Mutating a minibinder against MPN domain-containing protein

Target sequence: MKIDRMALDEIRRHAEAGYPNEICGLLVAAKGDSVVAETRPIRNTVVDRARDRYELDPIEYIRAQKECDERGLDVLGYYHSHPDHPAQASSTDAERSWAGASYLIVSCVQGRCVDQNSFRAERDGGPLRQEELVVA

Starting binder sequence: RRWERLMRFFRRFAALYGQNGGIPRETALRAFDEYFGDDVEDEEDEEDYPEDQELFLRLWRILKEEAEARR

Predicted starting complex, target first:
Amino acid sequence: MKIDRMALDEIRRHAEAGYPNEICGLLVAAKGDSVVAETRPIRNTVVDRARDRYELDPIEYIRAQKECDERGLDVLGYYHSHPDHPAQASSTDAERSWAGASYLIVSCVQGRCVDQNSFRAERDGGPLRQEELVVA
Amino acid sequence: RRWERLMRFFRRFAALYGQNGGIPRETALRAFDEYFGDDVEDEEDEEDYPEDQELFLRLWRILKEEAEARR
Repeated sequence: MKIDRMALDEIRRHAEAGYPNEICGLLVAAKGDSVVAETRPIRNTVVDRARDRYELDPIEYIRAQKECDERGLDVLGYYHSHPDHPAQASSTDAERSWAGASYLIVSCVQGRCVDQNSFRAERDGGPLRQEELVVA
Repeated sequence: RRWERLMRFFRRFAALYGQNGGIPRETALRAFDEYFGDDVEDEEDEEDYPEDQELFLRLWRILKEEAEARR
């Protein structure tokens, strides 16, 4: 996956600001572009930090998708954070994944983002395979 | 035009459904209204809205049944 440095920095700031809670959002590009240039933070509705998953606020998600449609933007994938855990895809992340989308995971340890990895599902429900993350 | 938007919404909703591990019926209807509700003020959309909503509820039931079957 290719991502602008400013977009990656926004995601890292989002993850740090939300620590110790998991955060999530959308990876957005200009129509027909393969470089993530924008992000759309989405509220995570999961309040139990012992869980290994996040849930996108349905209304914010749909608003963000509608806005992207109106502006002619493409949603290339999703991001979320792993507070105090590695930037590695869990079995839950894989099970919930969709083919053709990128999944960016950032790891924050003690309130600081220390790692990020990108993954792509081979098919709906995974498996997730790590892909190269190229920062432009 | 109408069908293109409806299919886009269905695809996006299905992805959301999978990501969240399910979406309650009431929340699904709110999401539909959020995406299409501004369009209800057009005469053409007012005629199509109940039909599109019913078709969407059929998708929601399919997604729910598929999720339950994976257990």

Every gain, loss and neutral result below, like every structure, was computed rather than measured.

The mutation p.Arg12Thr, in binder helix 1, reduced predicted binding relative to the starting template. Arginine had hydrogen-bonded to target Gln65 and, through its backbone, Tyr61, and formed a salt bridge with Asp69. Threonine only rested against Tyr61 and Gln65, and was probably too short to maintain that polar network.

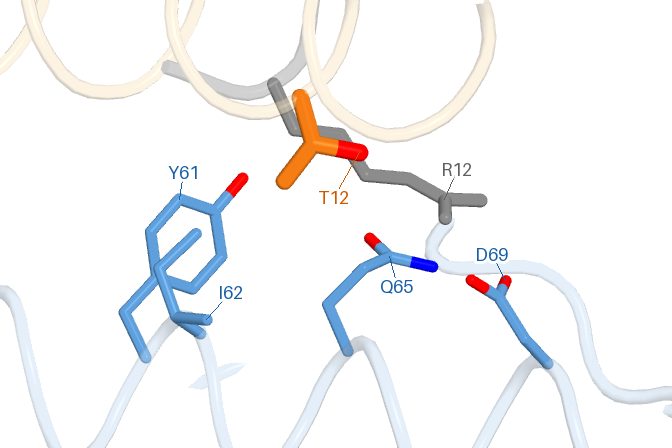
Binder p.Arg12Thr near target Tyr61, Gln65 and Asp69, with the old side chain gray, the new one orange and target residues blue. Dashes in these pictures mark polar contacts in a single prediction; the discussion ignores those that don't recur across predictions.

With p.Gln19Met in helix 1, predicted binding improved, and this mutant became the template. Glutamine's contacts with target Tyr54, including hydrogen bonds, disappeared, while methionine stayed against Leu56, reached Tyr78 and kept the backbone bond to Arg96. A flexible, nonpolar side chain apparently suited this hydrophobic patch better than an amide.

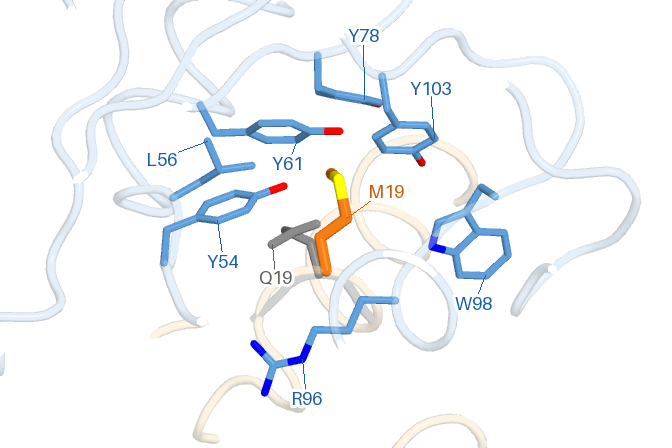
Binder p.Gln19Met among target Tyr54, Leu56, Tyr78 and Arg96.

The mutant p.Ala15Arg/p.Asp38Glu/p.Glu41Asp scored far below the template and could not be placed reliably. Binder Ala15 had lain against target Trp98 and made a backbone hydrogen bond to it, whereas the other two positions made little or no contact. Crowding by arginine was a plausible cause, though never tested alone.

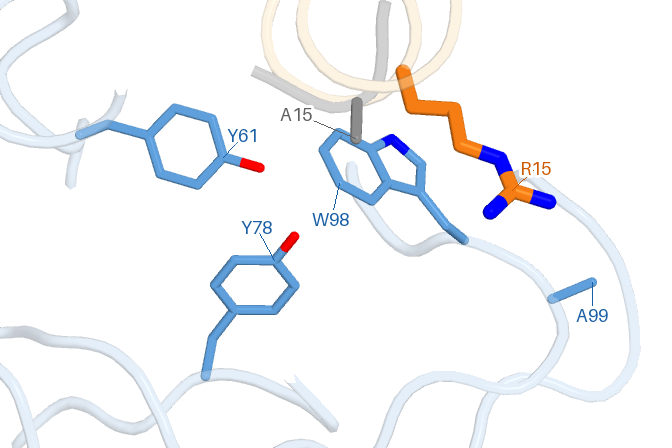
Binder p.Ala15Arg beside target Tyr61, Tyr78 and Trp98.

Combining p.Gly18Trp/p.Ala31Met/p.Glu34Trp gave a mutant inferior by the score. Binder Trp18 met target Trp98, and Met31 in helix 2 met target Pro58 and Ile62. However, position 34 lost its salt bridge to target Arg63 and its contacts with Ile59 and Ile62, and binder Ala15 and Met19 lost backbone hydrogen bonds. Those losses may have outweighed the added packing.

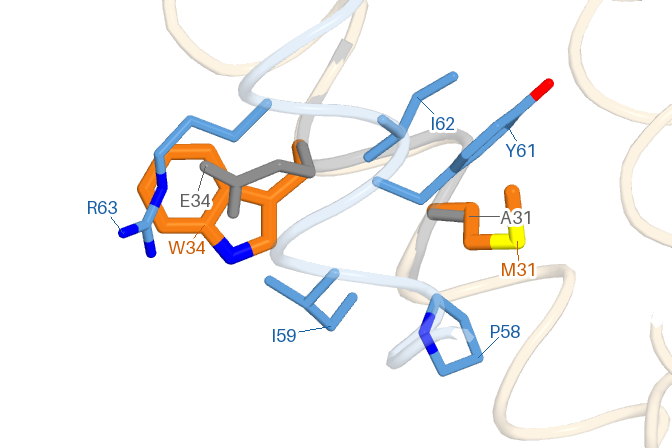
Binder p.Ala31Met/p.Glu34Trp with target Pro58, Ile59, Ile62 and Arg63.

By the model, p.Leu16Arg was far less likely to bind, and its position on the target was uncertain. This helix 1 leucine had nestled among target Leu56, Pro58 and Tyr61, where burying a charge would presumably be costly.

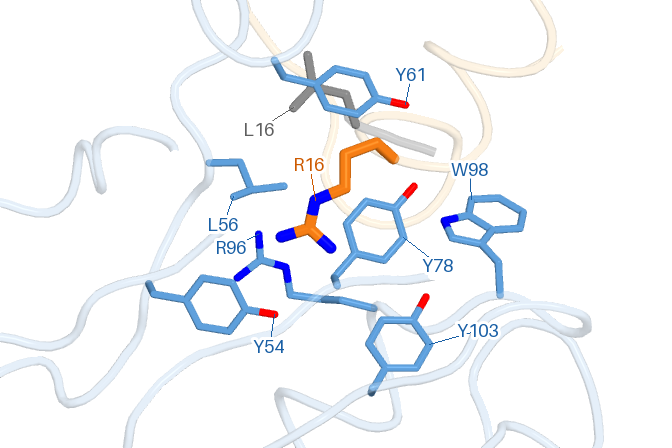
Binder p.Leu16Arg near target Leu56, Tyr61 and Tyr78.

Predicted binding was also sharply reduced by p.Leu16Ser/p.Glu34Val/p.Tyr35Phe, which yielded no dependable complex. The mutations removed leucine's hydrophobic bulk, the charge paired with target Arg63, and the hydroxyl that could bond to target Asp69. Their individual costs could not be separated.

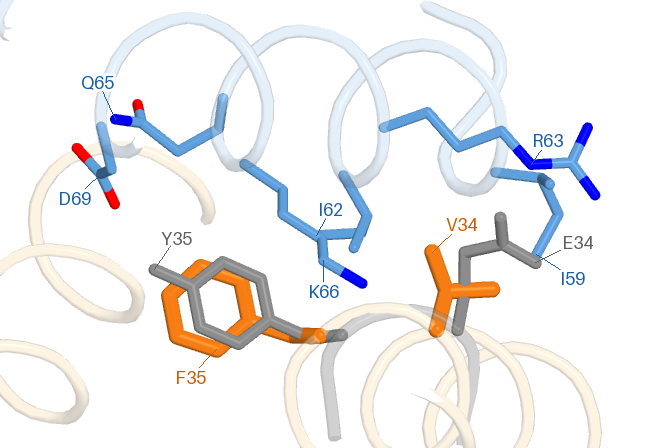
Binder p.Glu34Val/p.Tyr35Phe with target Ile62, Arg63, Lys66 and Asp69.

At the end of helix 1, p.Asn20Met scored far below the template. Asparagine had touched target Glu55 and hydrogen-bonded to the backbone of Leu56; methionine contacted Pro58 instead. Losing the amide likely left that backbone group without its partner.

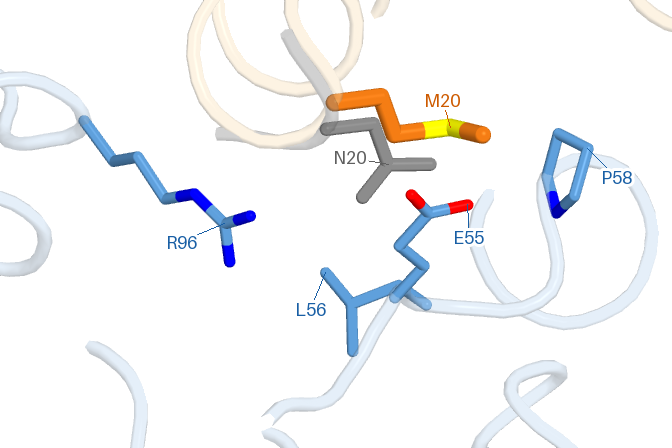
Binder p.Asn20Met beside target Glu55, Leu56 and Pro58.

Another mutation there, p.Asn20Tyr, greatly reduced predicted binding and left the docking unresolved. Tyrosine can form hydrogen bonds, but its long, rigid side chain probably could not reproduce asparagine's close approach to the target backbone.

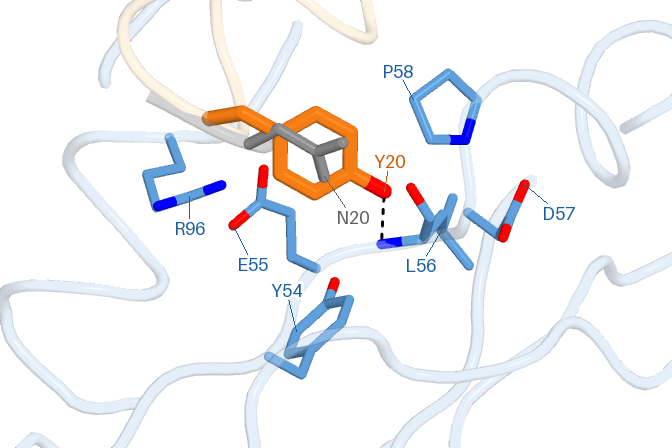
Binder p.Asn20Tyr near target Glu55, Leu56 and Asp57.

On its own, p.Gly18Phe in helix 1 left predicted binding essentially unchanged and was not kept. Glycine had only grazed target Arg96 and Trp98. The ring settled against Trp98, but binder Ala15 and Met19 lost their backbone hydrogen bonds, as in the mutant carrying Trp18. The gain and losses may have cancelled.

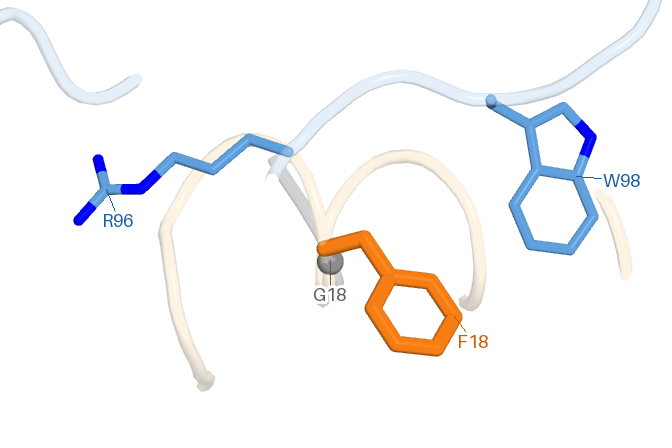
Binder p.Gly18Phe with target Arg96 and Trp98.

The helix 2 mutant p.Tyr35Arg was far inferior by the score, with no trustworthy placement. Tyrosine had leaned on target Ile62 and Lys66 while hydrogen-bonding to Asp69. Arginine could in principle pair with that aspartate, so the result suggested that the ring's shape and packing mattered.

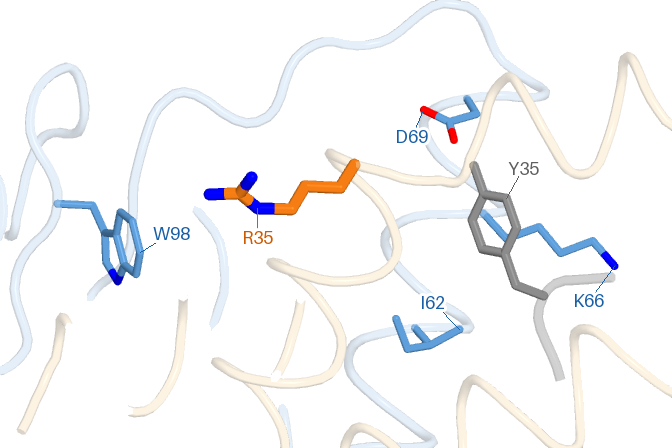
Binder p.Tyr35Arg, overlaid on the template's pose, near target Ile62, Lys66 and Asp69.

With p.Phe9Trp/p.Glu34Arg/p.Asp39Met, the binder was much less likely to bind, by the model, and no clear arrangement emerged. Binder Phe9 had contacted target Ile62, where tryptophan might not fit, and Arg34 might have repelled target Arg63. Neither explanation was isolated.

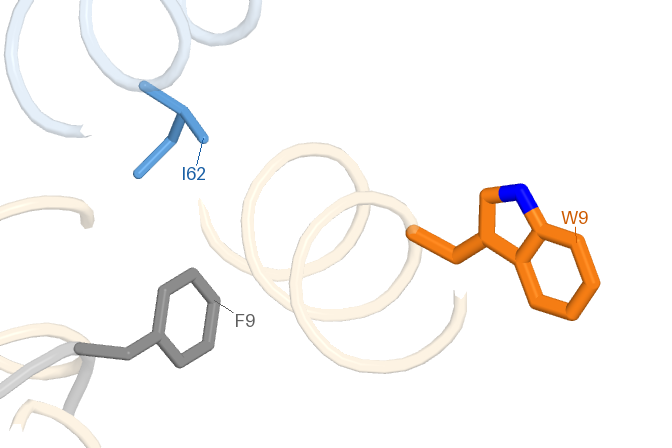
Binder p.Phe9Trp, superimposed on the template's pose, beside target Ile62.

A large reduction in predicted binding followed p.Leu16Tyr. Tyrosine reached target Tyr78 and hydrogen-bonded to the Leu56 backbone, but gave up Pro58. Meanwhile binder Met19 lost its hold on target Leu56, Tyr78 and Arg96. Despite new contacts from binder Phe13 and Tyr17, the larger ring seemed to have displaced a valuable neighbour.

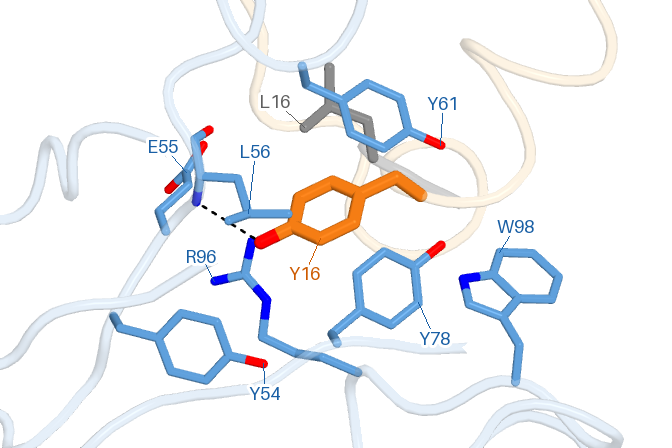
Binder p.Leu16Tyr among target Leu56, Tyr61 and Tyr78.

The mutant p.Arg12Gln/p.Gly18Ile/p.Glu34Ala scored above the template and replaced it. Unlike threonine, Gln12 preserved the hydrogen bonds to target Tyr61 and Gln65 and also bonded to Asp69, which gained a salt bridge from binder Arg8. Ile18 covered target Arg96 and Trp98, while Ala34 touched only target Ile59, giving up the Arg63 salt bridge. Binder Met19 gained contact with target Tyr61 but lost its backbone bond to Arg96. No single mutation could be credited.

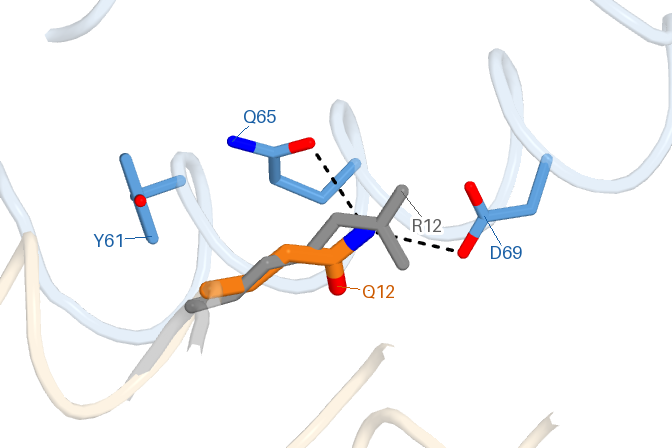
Binder p.Arg12Gln with target Tyr61, Gln65 and Asp69.

Introducing p.Arg8Pro into helix 1 reduced predicted binding. The salt bridge to target Asp69 vanished, with proline scarcely reaching that residue, and binder Ile18 lost contact with target Trp98. Proline lacks a backbone amide hydrogen, so it may also have disturbed the helix.

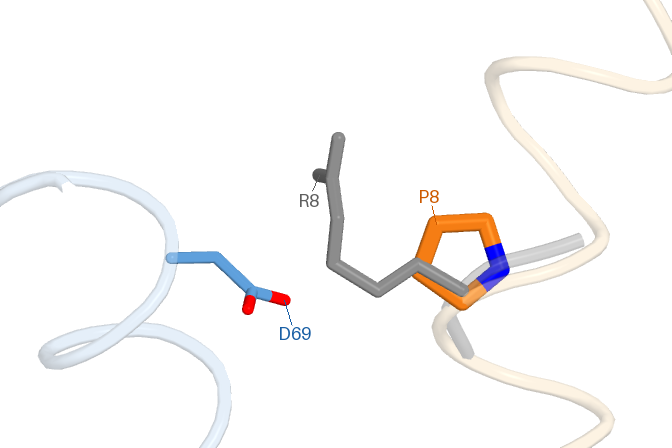
Binder p.Arg8Pro beside target Asp69.

The combination p.Ile18Arg/p.Ala31Val/p.Ala34Glu scored about level with the template, which was retained. Arg18 formed a salt bridge with target Asp124 but no longer lay against Trp98, Val31 met target Pro58 and Ile62, and Glu34 restored the bridge to target Arg63. The new ion pairs may have added little because they competed with water.

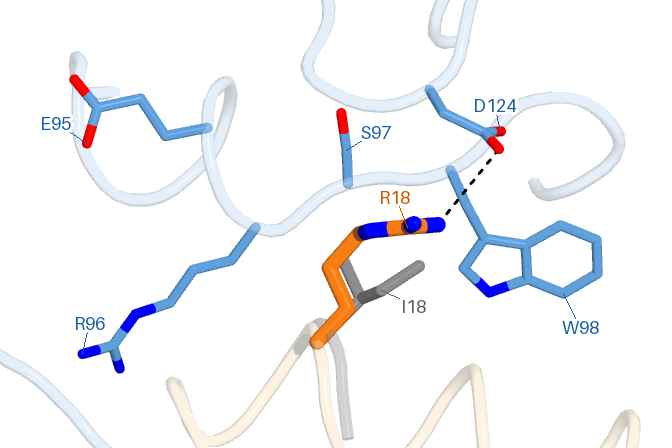
Binder p.Ile18Arg near target Arg96, Trp98 and Asp124.

In the loop after helix 1, p.Gly21Glu was inferior by the score. Where glycine had made little contact, glutamate paired with target Arg53 and rested on Arg96, although binder Arg8 lost its bridge to target Asp69. These contacts did not clearly explain the result; the turn may have needed glycine's flexibility.

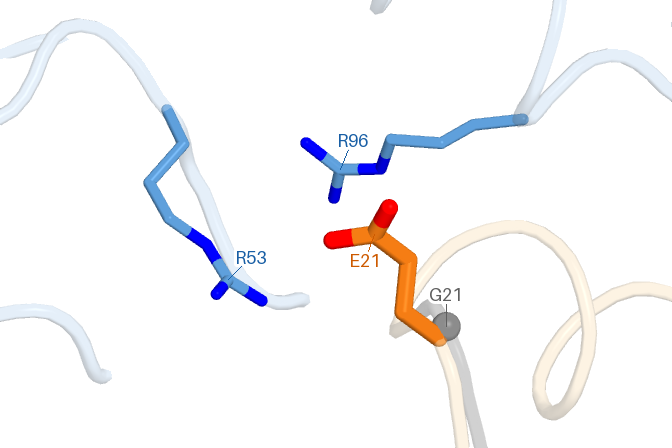
Binder p.Gly21Glu with target Arg53 and Arg96.

For p.Phe9Leu/p.Met19Trp/p.Ala31Trp, predicted binding was greatly reduced and the complex was poorly defined. Met19 had fitted among target Leu56, Tyr61, Tyr78 and Tyr103, where a rigid indole might be too large. The other two mutations, both near target Ile62, could also have contributed.

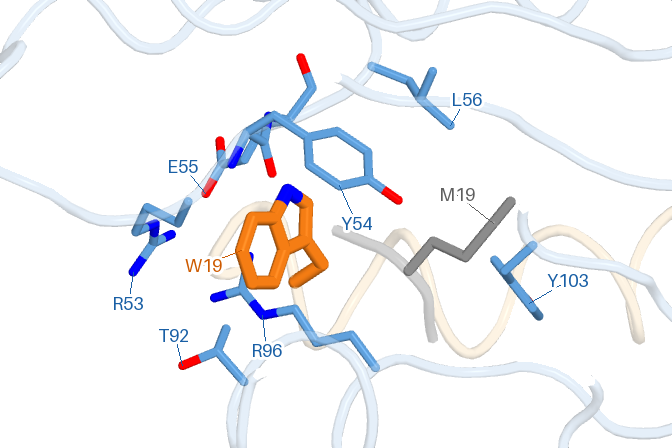
Binder p.Met19Trp, overlaid on the template's pose, near target Tyr54, Leu56 and Tyr103.

In helix 3, p.Glu66Arg left predicted binding about the same and was not carried forward. Neither side chain made lasting contact with the target, which probably explained why the charge reversal was tolerated, although binder Ile18 lost its contact with target Trp98.

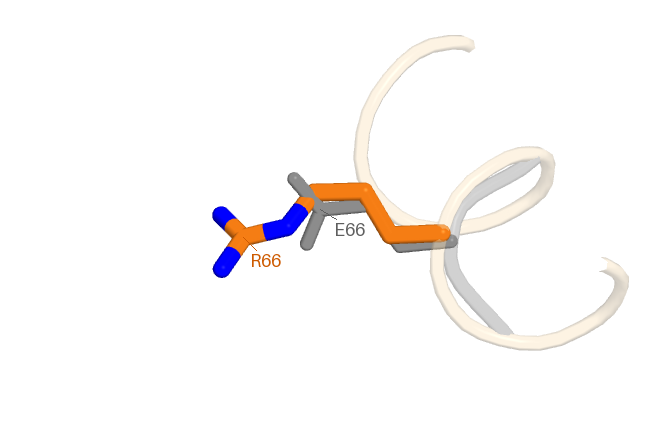
Binder p.Glu66Arg, with no target residue close enough to draw.

The best design overall carried p.Arg12Gln/p.Gly18Ile/p.Gln19Met/p.Glu34Ala. It scored far above the starting binder, and its interface was predicted with confidence.

Final binder sequence: RRWERLMRFFRQFAALYIMNGGIPRETALRAFDAYFGDDVEDEEDEEDYPEDQELFLRLWRILKEEAEARR

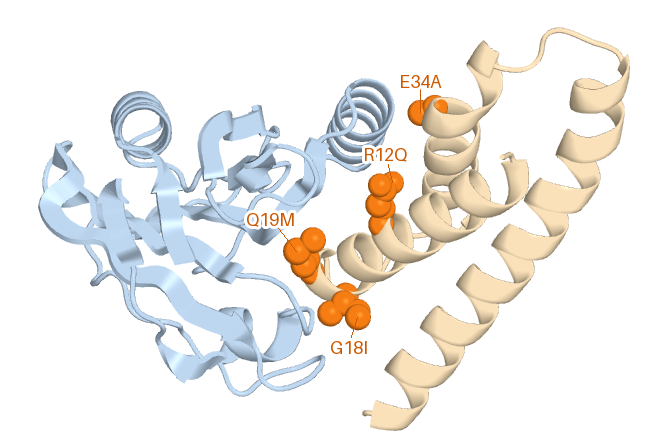
The final complex, with the target pale blue, the binder pale orange and the mutated side chains as orange spheres.

The predictions favored a hydrophobic centre on binder helix 1: leucine at 16 against target Leu56, Pro58 and Tyr61, and flexible methionine at 19 reaching target Tyr78 and Tyr103. Around it they favored well-placed polar groups, with Asn20 bonding to the target Leu56 backbone, and Arg8, Gln12 and the aromatic Tyr35 converging on target Asp69. Small Ala15 and nonpolar Ile18 appeared to suit target Trp98, and the salt bridge at binder position 34 seemed dispensable, though that evidence, like the case for Gln12, came from combined mutations.

They disfavored a charge or a large ring at binder position 16, bulky replacements for Asn20, arginine at 35, threonine at 12, proline at 8 and glutamate at 21. Extra bulk or salt bridges at the rim were not enough to improve predicted binding, which seemed to depend more on preserving the central fit and its neighbouring hydrogen bonds.